# Designing a minibinder against a ribosomal protein L7/L12 domain

Our target was the ribosomal protein L7/L12 C-terminal domain-containing protein from Sphingobacteriaceae.

Target sequence: MKKIRFTGWKKGVNKIEFIQLLHHNAGISLKEAKQIKDRIVDGEIVEINAKKEAAEYIINQSSNCGFQGEMIEE

Starting binder: SNALAELSEAERQHLPDRALSIFQRASTRTLRRLLRAARRIPHRQVRGIAREVLIIVLDNRRDNAREAREEAQGGHGRHNQ

Predicted structure:
């Protein structure tokens, strides 16, 4: 397992794609994914866990959605 | 019992995505009407999915509209002066 830290976001981005990204690739519910998005948008630093390959994909694709993420050591 | 059949795992995976795609095309007025009507859906899992998706789309629209107004103002603070 790897930990992803979300450190920022860009206004006007596709937040629904980000919610779907987390739901499908971090194995969390849509409700949980929305809550994570809301916390990031509110300025919180949020961390989630995912398998290494999923974490790499999430970080890469979250950047395309305008959400900044980095992998950190468990 | 007359309980409705539980959704399969495939249905639980795909229905939210399909609903998100469809609802993103509807007007905000239609979405609010659908959210109110969703309370009458008898199937617990379908009702839950519909409600979650409608809230996600409606919240996203409200947030995007607010962000667009802030960007258009460019920090001029028309409402803050």
């Amino acid at each position: 397992m790897k930990k992803i830290r979300f450190t920022g976001w860009k206004k006007g981005v596709n937040k629904i794609e980000f919610i779907q990204l987390l739901h499908h690739n971090a194995g969390i519910s849509l409700k949980e994914a929305k809550q994570i998005k809301d916390r990031i948008v509110d300025g919180e630093i949020v961390e989630i866990n995912a398998k290494k390959e999923a974490a790499e994909y999430i970080i890469n694709q979250s950047s395309n959605c305008g959400f900044q993420g980095e992998m950190i050591e468990e | 019992s007359n309980a409705l059949a539980e959704l399969s795992e495939a249905e639980r995976q795909h229905l939210p995505d399909r609903a998100l795609s469809i609802f993103q095309r509807a007007s905000t007025r239609t979405l609010r009407r659908l959210l109110r009507a969703a309370r009458r859906i008898p199937h617990r899992q379908v009702r839950g999915i519909a409600r979650e998706v409608l809230i996600i789309v409606l919240d996203n629209r409200r947030d995007n509209a607010r962000e667009a107004r802030e960007e258009a103002q460019g920090g001029h603070g028309r409402h803050n002066q």

Every structure and outcome here was computed rather than measured, so the effects on binding may be mistaken.

## Design 1: V53A and N64M

We began with V53A and N64M, both in the binder's third helix, and computed binding went up. Val53 had only grazed the target's Leu30, and alanine made no lasting contact. Met64 traded asparagine's hydrogen bond to target Lys15 for packing against Val13 and Asn14, a loop that may suit a flexible, nonpolar side chain. The binder's first helix also gained contacts with target His23 and His24. Neither change could take sole credit, and both entered the running best.

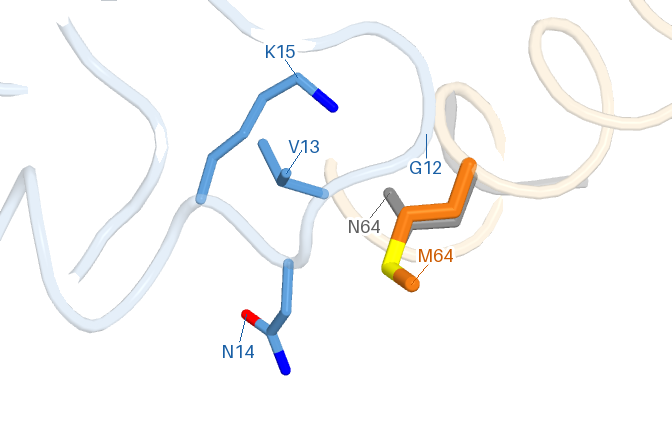
N64M beside target Gly12, Val13, Asn14 and Lys15, with the old side chain gray, the new one orange and target residues blue. The close-ups each come from a single predicted structure, whose polar contacts are dashed; the text follows the consensus of the predictions, so the two can differ.

## Design 2: D59E and E67M

With D59E and E67M, the design ranked worse. Glu59 kept the salt bridge to target Lys34, but lost its packing there and approached the like-charged Asp38. Now look at Glu67: it had packed against target Trp9, Lys11 and Gly12, hydrogen-bonded to the Gly12 backbone and formed a salt bridge with Lys15. Methionine retained only the Lys11 packing. Either change could have been responsible, and both were dropped.

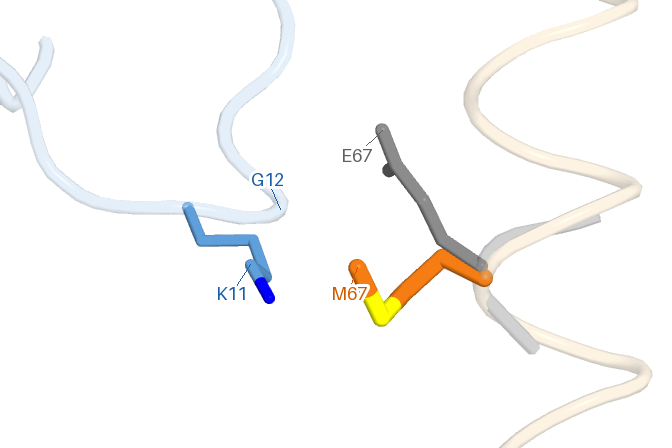
E67M near target Lys11 and Gly12, with the old binder laid onto the new pose.

## Design 3: Q13T

Q13T, in the first helix, left predicted affinity about the same. Glutamine had packed against and hydrogen-bonded to target His24, whereas the shorter threonine bonded to His23 through its backbone. The His24 contacts seemed dispensable, though the running best kept Gln13.

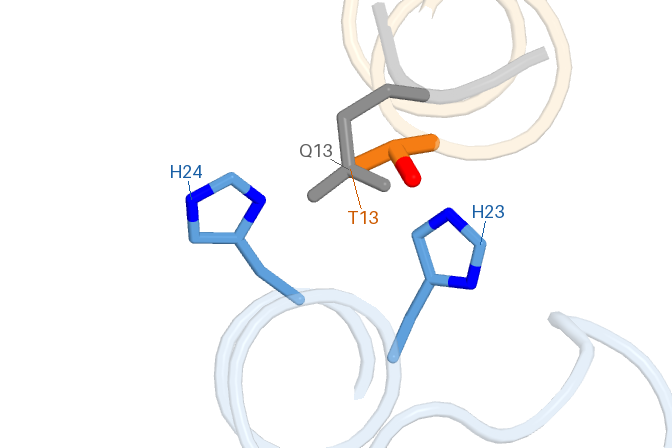
Q13T beside target His23 and His24.

## Design 4: N60I

N60I was predicted to impair binding severely. In the middle of the third helix, Asn60 had hydrogen-bonded to target Asn14 and the backbone of Lys15, while packing against Asn14 and Ile16. Isoleucine preserved only the Ile16 contact, and the first helix lost contacts too. A hydrocarbon cannot replace an amide's hydrogen bonds, so it probably left polar target groups without partners. Asn60 stayed.

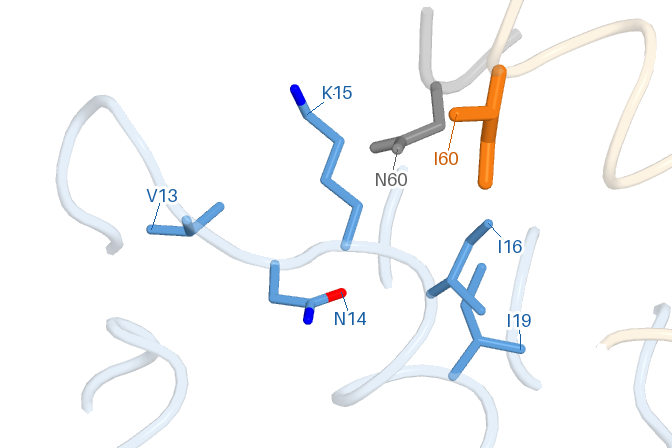
N60I among target Val13, Asn14, Lys15, Ile16 and Ile19.

## Design 5: Q13E

After Q13E, computed binding hardly moved. Glutamate only brushed target His23 and His24, giving up glutamine's hydrogen bond and packing. That again suggested the binder relied little on this side chain, and the change was not kept.

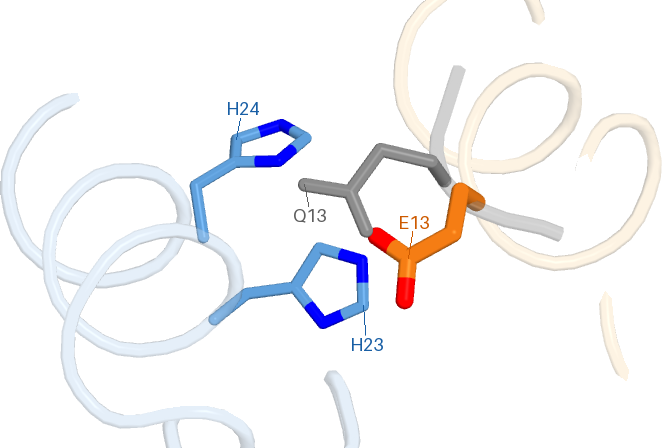
Q13E near target His23 and His24.

## Design 6: E67Q

For E67Q, predicted affinity was far lower. Glutamine has nearly glutamate's shape, but no charge. It kept the hydrogen bond to the target's Gly12 backbone, yet lost the Lys15 salt bridge and the packing on Trp9, Lys11 and Gly12. The binder's Met64 also came away from the target. The charge apparently helped seat this part of the helix, and Glu67 remained.

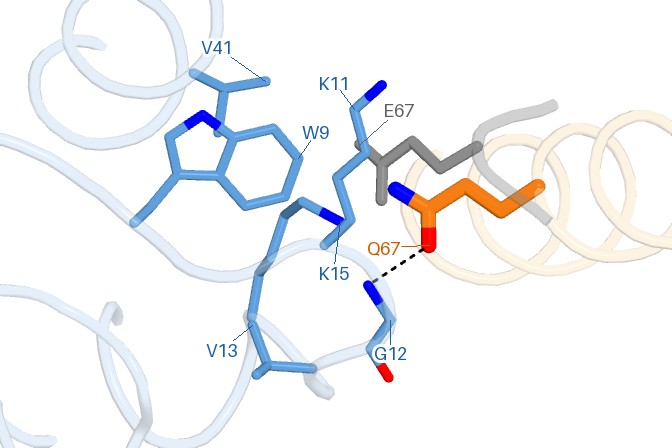
E67Q with target Trp9, Lys11, Gly12, Val13, Lys15 and Val41.

## Design 7: I56V

The I56V design ranked about level with the running best. In the third helix, Ile56 had rested against target Ile19, Leu30 and Lys34. Valine, one carbon smaller, let go of Leu30 but held the other two, which was apparently enough in this setting. Isoleucine was retained.

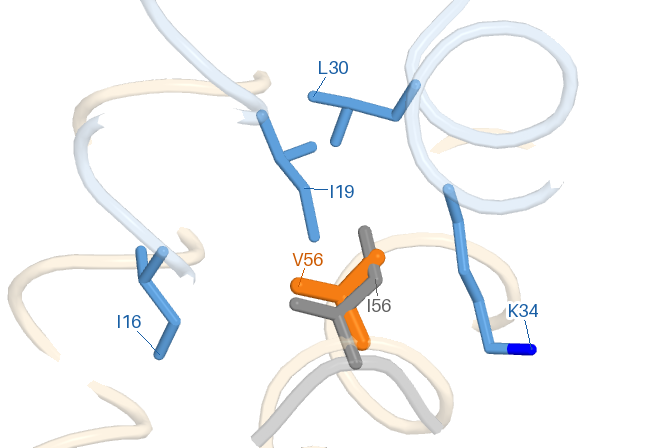
I56V facing target Ile16, Ile19, Leu30 and Lys34.

## Design 8: I55E and M64T

When I55E and M64T came together, computed binding went down sharply. Ile55 had packed against target Lys34, and glutamate scarcely reached it despite their opposite charges. The short Thr64 lost methionine's hold on target Val13 and Asn14. Both changes removed nonpolar packing, a plausible cause, though we could not divide the blame. Neither was kept.

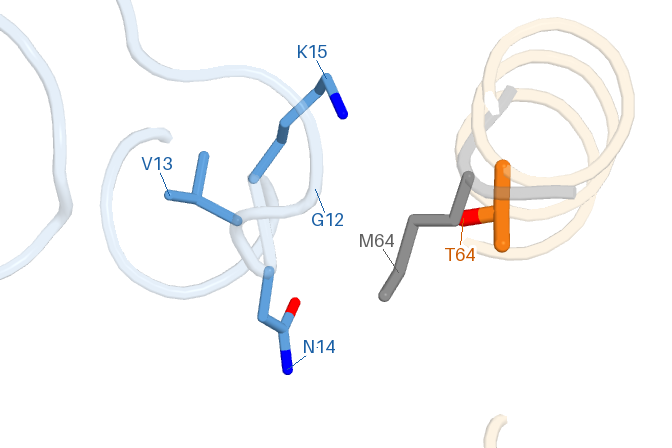
M64T beside target Gly12, Val13, Asn14 and Lys15.

## Design 9: E52Y

E52Y, also in the third helix, was predicted to impair binding. Glutamate had lain against target Leu30 and Lys31, while tyrosine lay against Lys31 and Lys34. The bulky ring may have fitted poorly beside Leu30, and the design was set aside.

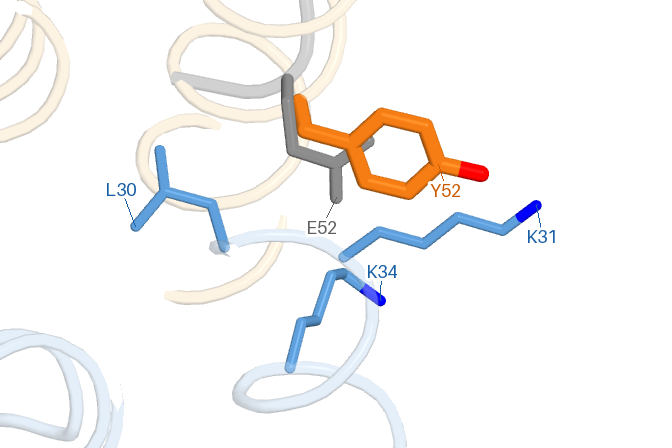
E52Y near target Leu30, Lys31 and Lys34.

## Design 10: Q13F

With Q13F, predicted affinity was essentially unchanged. Phenylalanine still packed against target His24 but could not hydrogen-bond to it, and its backbone bonded to His23. Small, acidic and aromatic replacements had now all been tolerated here, so Gln13 simply stayed.

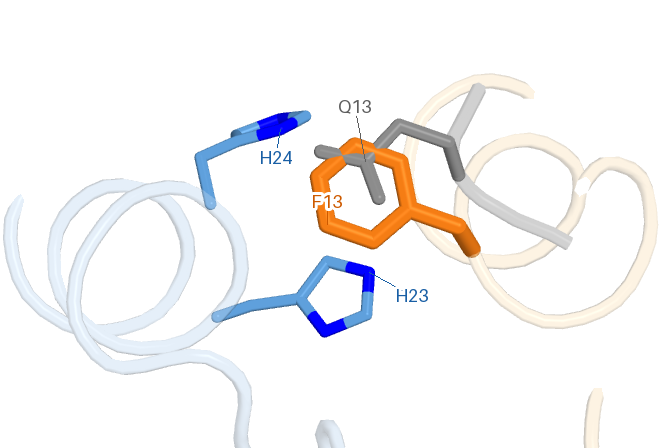
Q13F beside target His23 and His24.

## Design 11: E67H

E67H ranked worse than the running best. Histidine packed against target Lys11 and Gly12, but lost the Trp9 contact, the backbone hydrogen bond and the Lys15 salt bridge. The binder's Glu70 lost its bridge to Lys11 as well. Every replacement at 67 had removed the negative charge, a likely common cause, although the contacts did not explain why glutamine fared worst. Glu67 stayed.

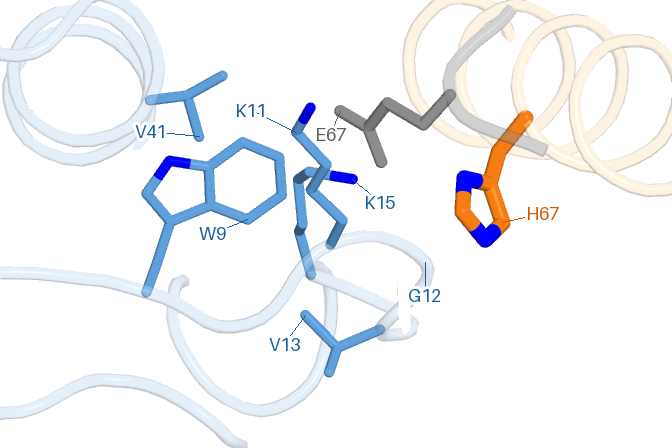
E67H with target Trp9, Lys11, Gly12, Val13, Lys15 and Val41.

## Design 12: I56P

Computed binding went far down with I56P. Proline touched only target Lys34, abandoning Ile19 and Leu30, and the first helix lost contacts with the target's histidines. Remember that valine had been tolerated while still reaching Ile19. Proline also lacks the backbone NH that a helix uses for hydrogen bonding, so distortion may have compounded the lost packing. The change was discarded.

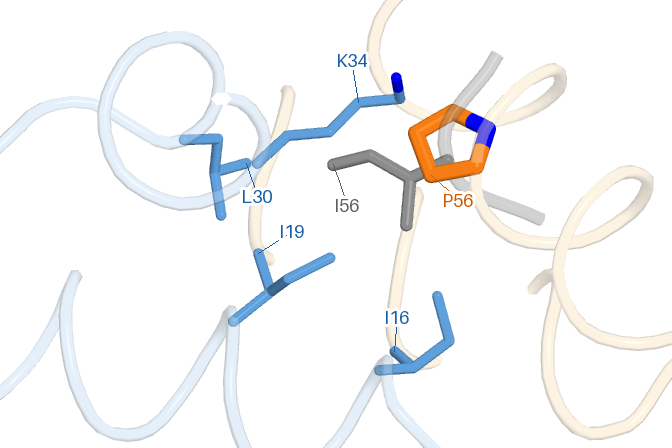
I56P facing target Ile16, Ile19, Leu30 and Lys34.

## Design 13: D17E and I55F

The pair D17E and I55F ranked about the same as the running best. In the first helix, Asp17 had hydrogen-bonded to target Gln20 and His24, which the longer glutamate hardly touched. Phe55 lost isoleucine's packing on target Lys34. Those contacts may have contributed little, though the pairing could have hidden opposing effects. Neither change went forward.

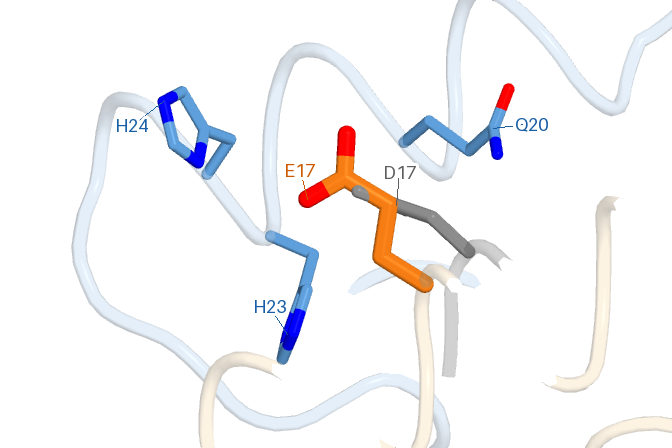
D17E near target Gln20, His23 and His24.

## Design 14: E52Q

E52Q made little difference to predicted affinity. Glutamine packed against target Leu30 and Lys31 just as glutamate had. Contrast this with position 67, where the same swap was costly: here there had been no salt bridge to lose, and shape seemed to matter more than charge. Glu52 was retained.

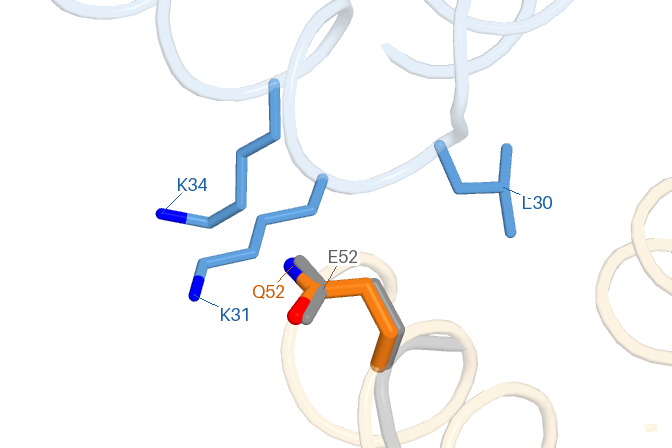
E52Q near target Leu30, Lys31 and Lys34.

## Design 15: E52Y and I56V

Combining E52Y with I56V was predicted to impair binding greatly, more than tyrosine alone. Tyr52 now covered target Leu30, Lys31 and Lys34, while Val56 touched only Lys34. So reaching Leu30 did not rescue the tyrosine. Its bulk perhaps kept the smaller valine from Ile19, a contact also lost with proline. Both changes were dropped.

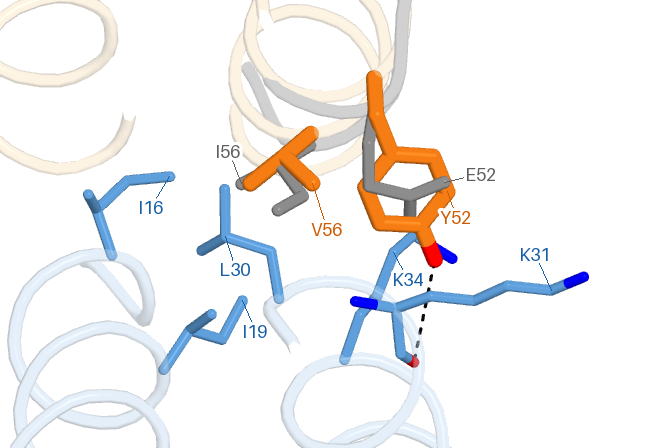
E52Y and I56V against target Ile16, Ile19, Leu30, Lys31 and Lys34.

## Design 16: D17N

D17N was predicted to improve binding. Asparagine gave up aspartate's contacts with target His24, packed against Gln20 and His23, and made hydrogen bonds with Gln20 involving each residue's backbone. Further along, the binder's Ser21 gained a hydrogen bond to target Gln20, and Gln24 gained one to Asn14. Unlike aspartate or glutamate, a neutral amide can donate as well as accept hydrogen bonds, which may have let the first helix settle closer. This became the running best.

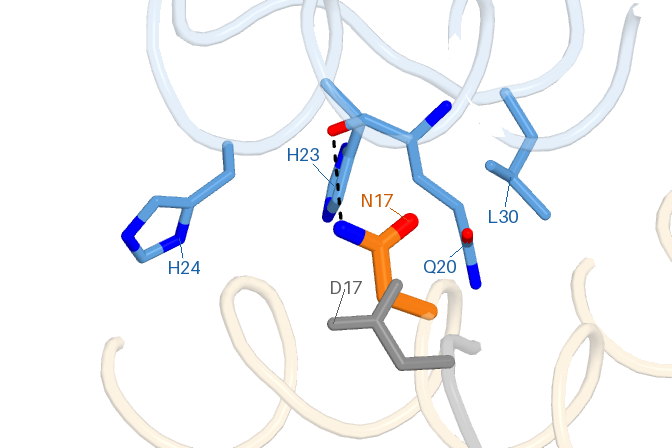
D17N among target Gln20, His23, His24 and Leu30.

## Design 17: E71Q

On that new background, E71Q left computed binding about level. Late in the third helix, glutamate had barely met target Lys11, whereas glutamine packed against it and hydrogen-bonded to its backbone. Perhaps contacts at this edge were worth little, or lost charge attraction offset them. The change was not adopted.

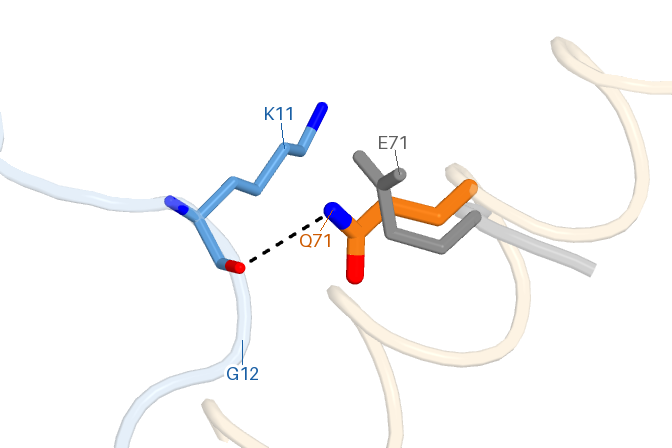
E71Q beside target Lys11 and Gly12.

## Design 18: E52R

With E52R, the design ranked much the same. Arginine kept the packing on target Leu30 and Lys31, despite bringing a positive charge near that lysine. Flexible side chains of negative, neutral and positive charge had thus all fitted here, while the rigid ring had not. Glu52 stayed.

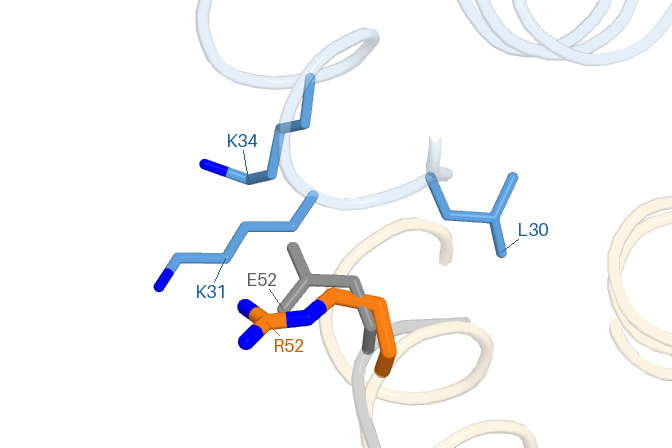
E52R near target Leu30, Lys31 and Lys34.

## What the target wanted

The best design overall was design 16, carrying D17N, V53A and N64M. It ranked far better than the start, with a confidently predicted interface.

Final binder: SNALAELSEAERQHLPNRALSIFQRASTRTLRRLLRAARRIPHRQVRGIAREALIIVLDNRRDMAREAREEAQGGHGRHNQ

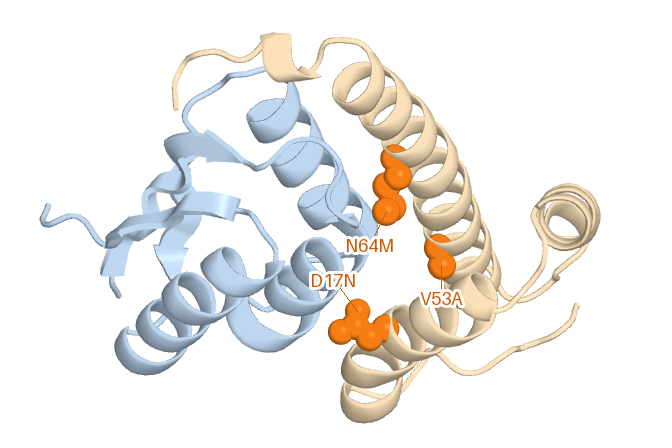
The final complex, with the target pale blue, the binder pale orange and side chains that differ from the start as orange spheres.

So what did the predictions favor? On the binder's third helix, they favored glutamate at 67, paired with target Lys15, and asparagine at 60, bonding to Asn14 and the Lys15 backbone. Position 56 called for a branched nonpolar side chain reaching target Ile19. Methionine at 64, against target Val13 and Asn14, looked useful but was never changed alone. The binder's Asp59 and Glu70 supplied salt bridges to target Lys34 and Lys11, though neither was tested separately.

On the first helix, the predictions favored asparagine at 17, against target Gln20 and His23, while the untested Pro16 and Leu20 packed on target Leu30. Binder position 13 tolerated varied side chains, 71 accepted an acid or an amide, and 52 accepted flexible residues regardless of charge.

What the predictions disfavored was removing the charge at 67, replacing the amide at 60 with a hydrocarbon, putting proline at 56, or placing tyrosine at 52, especially with valine at 56.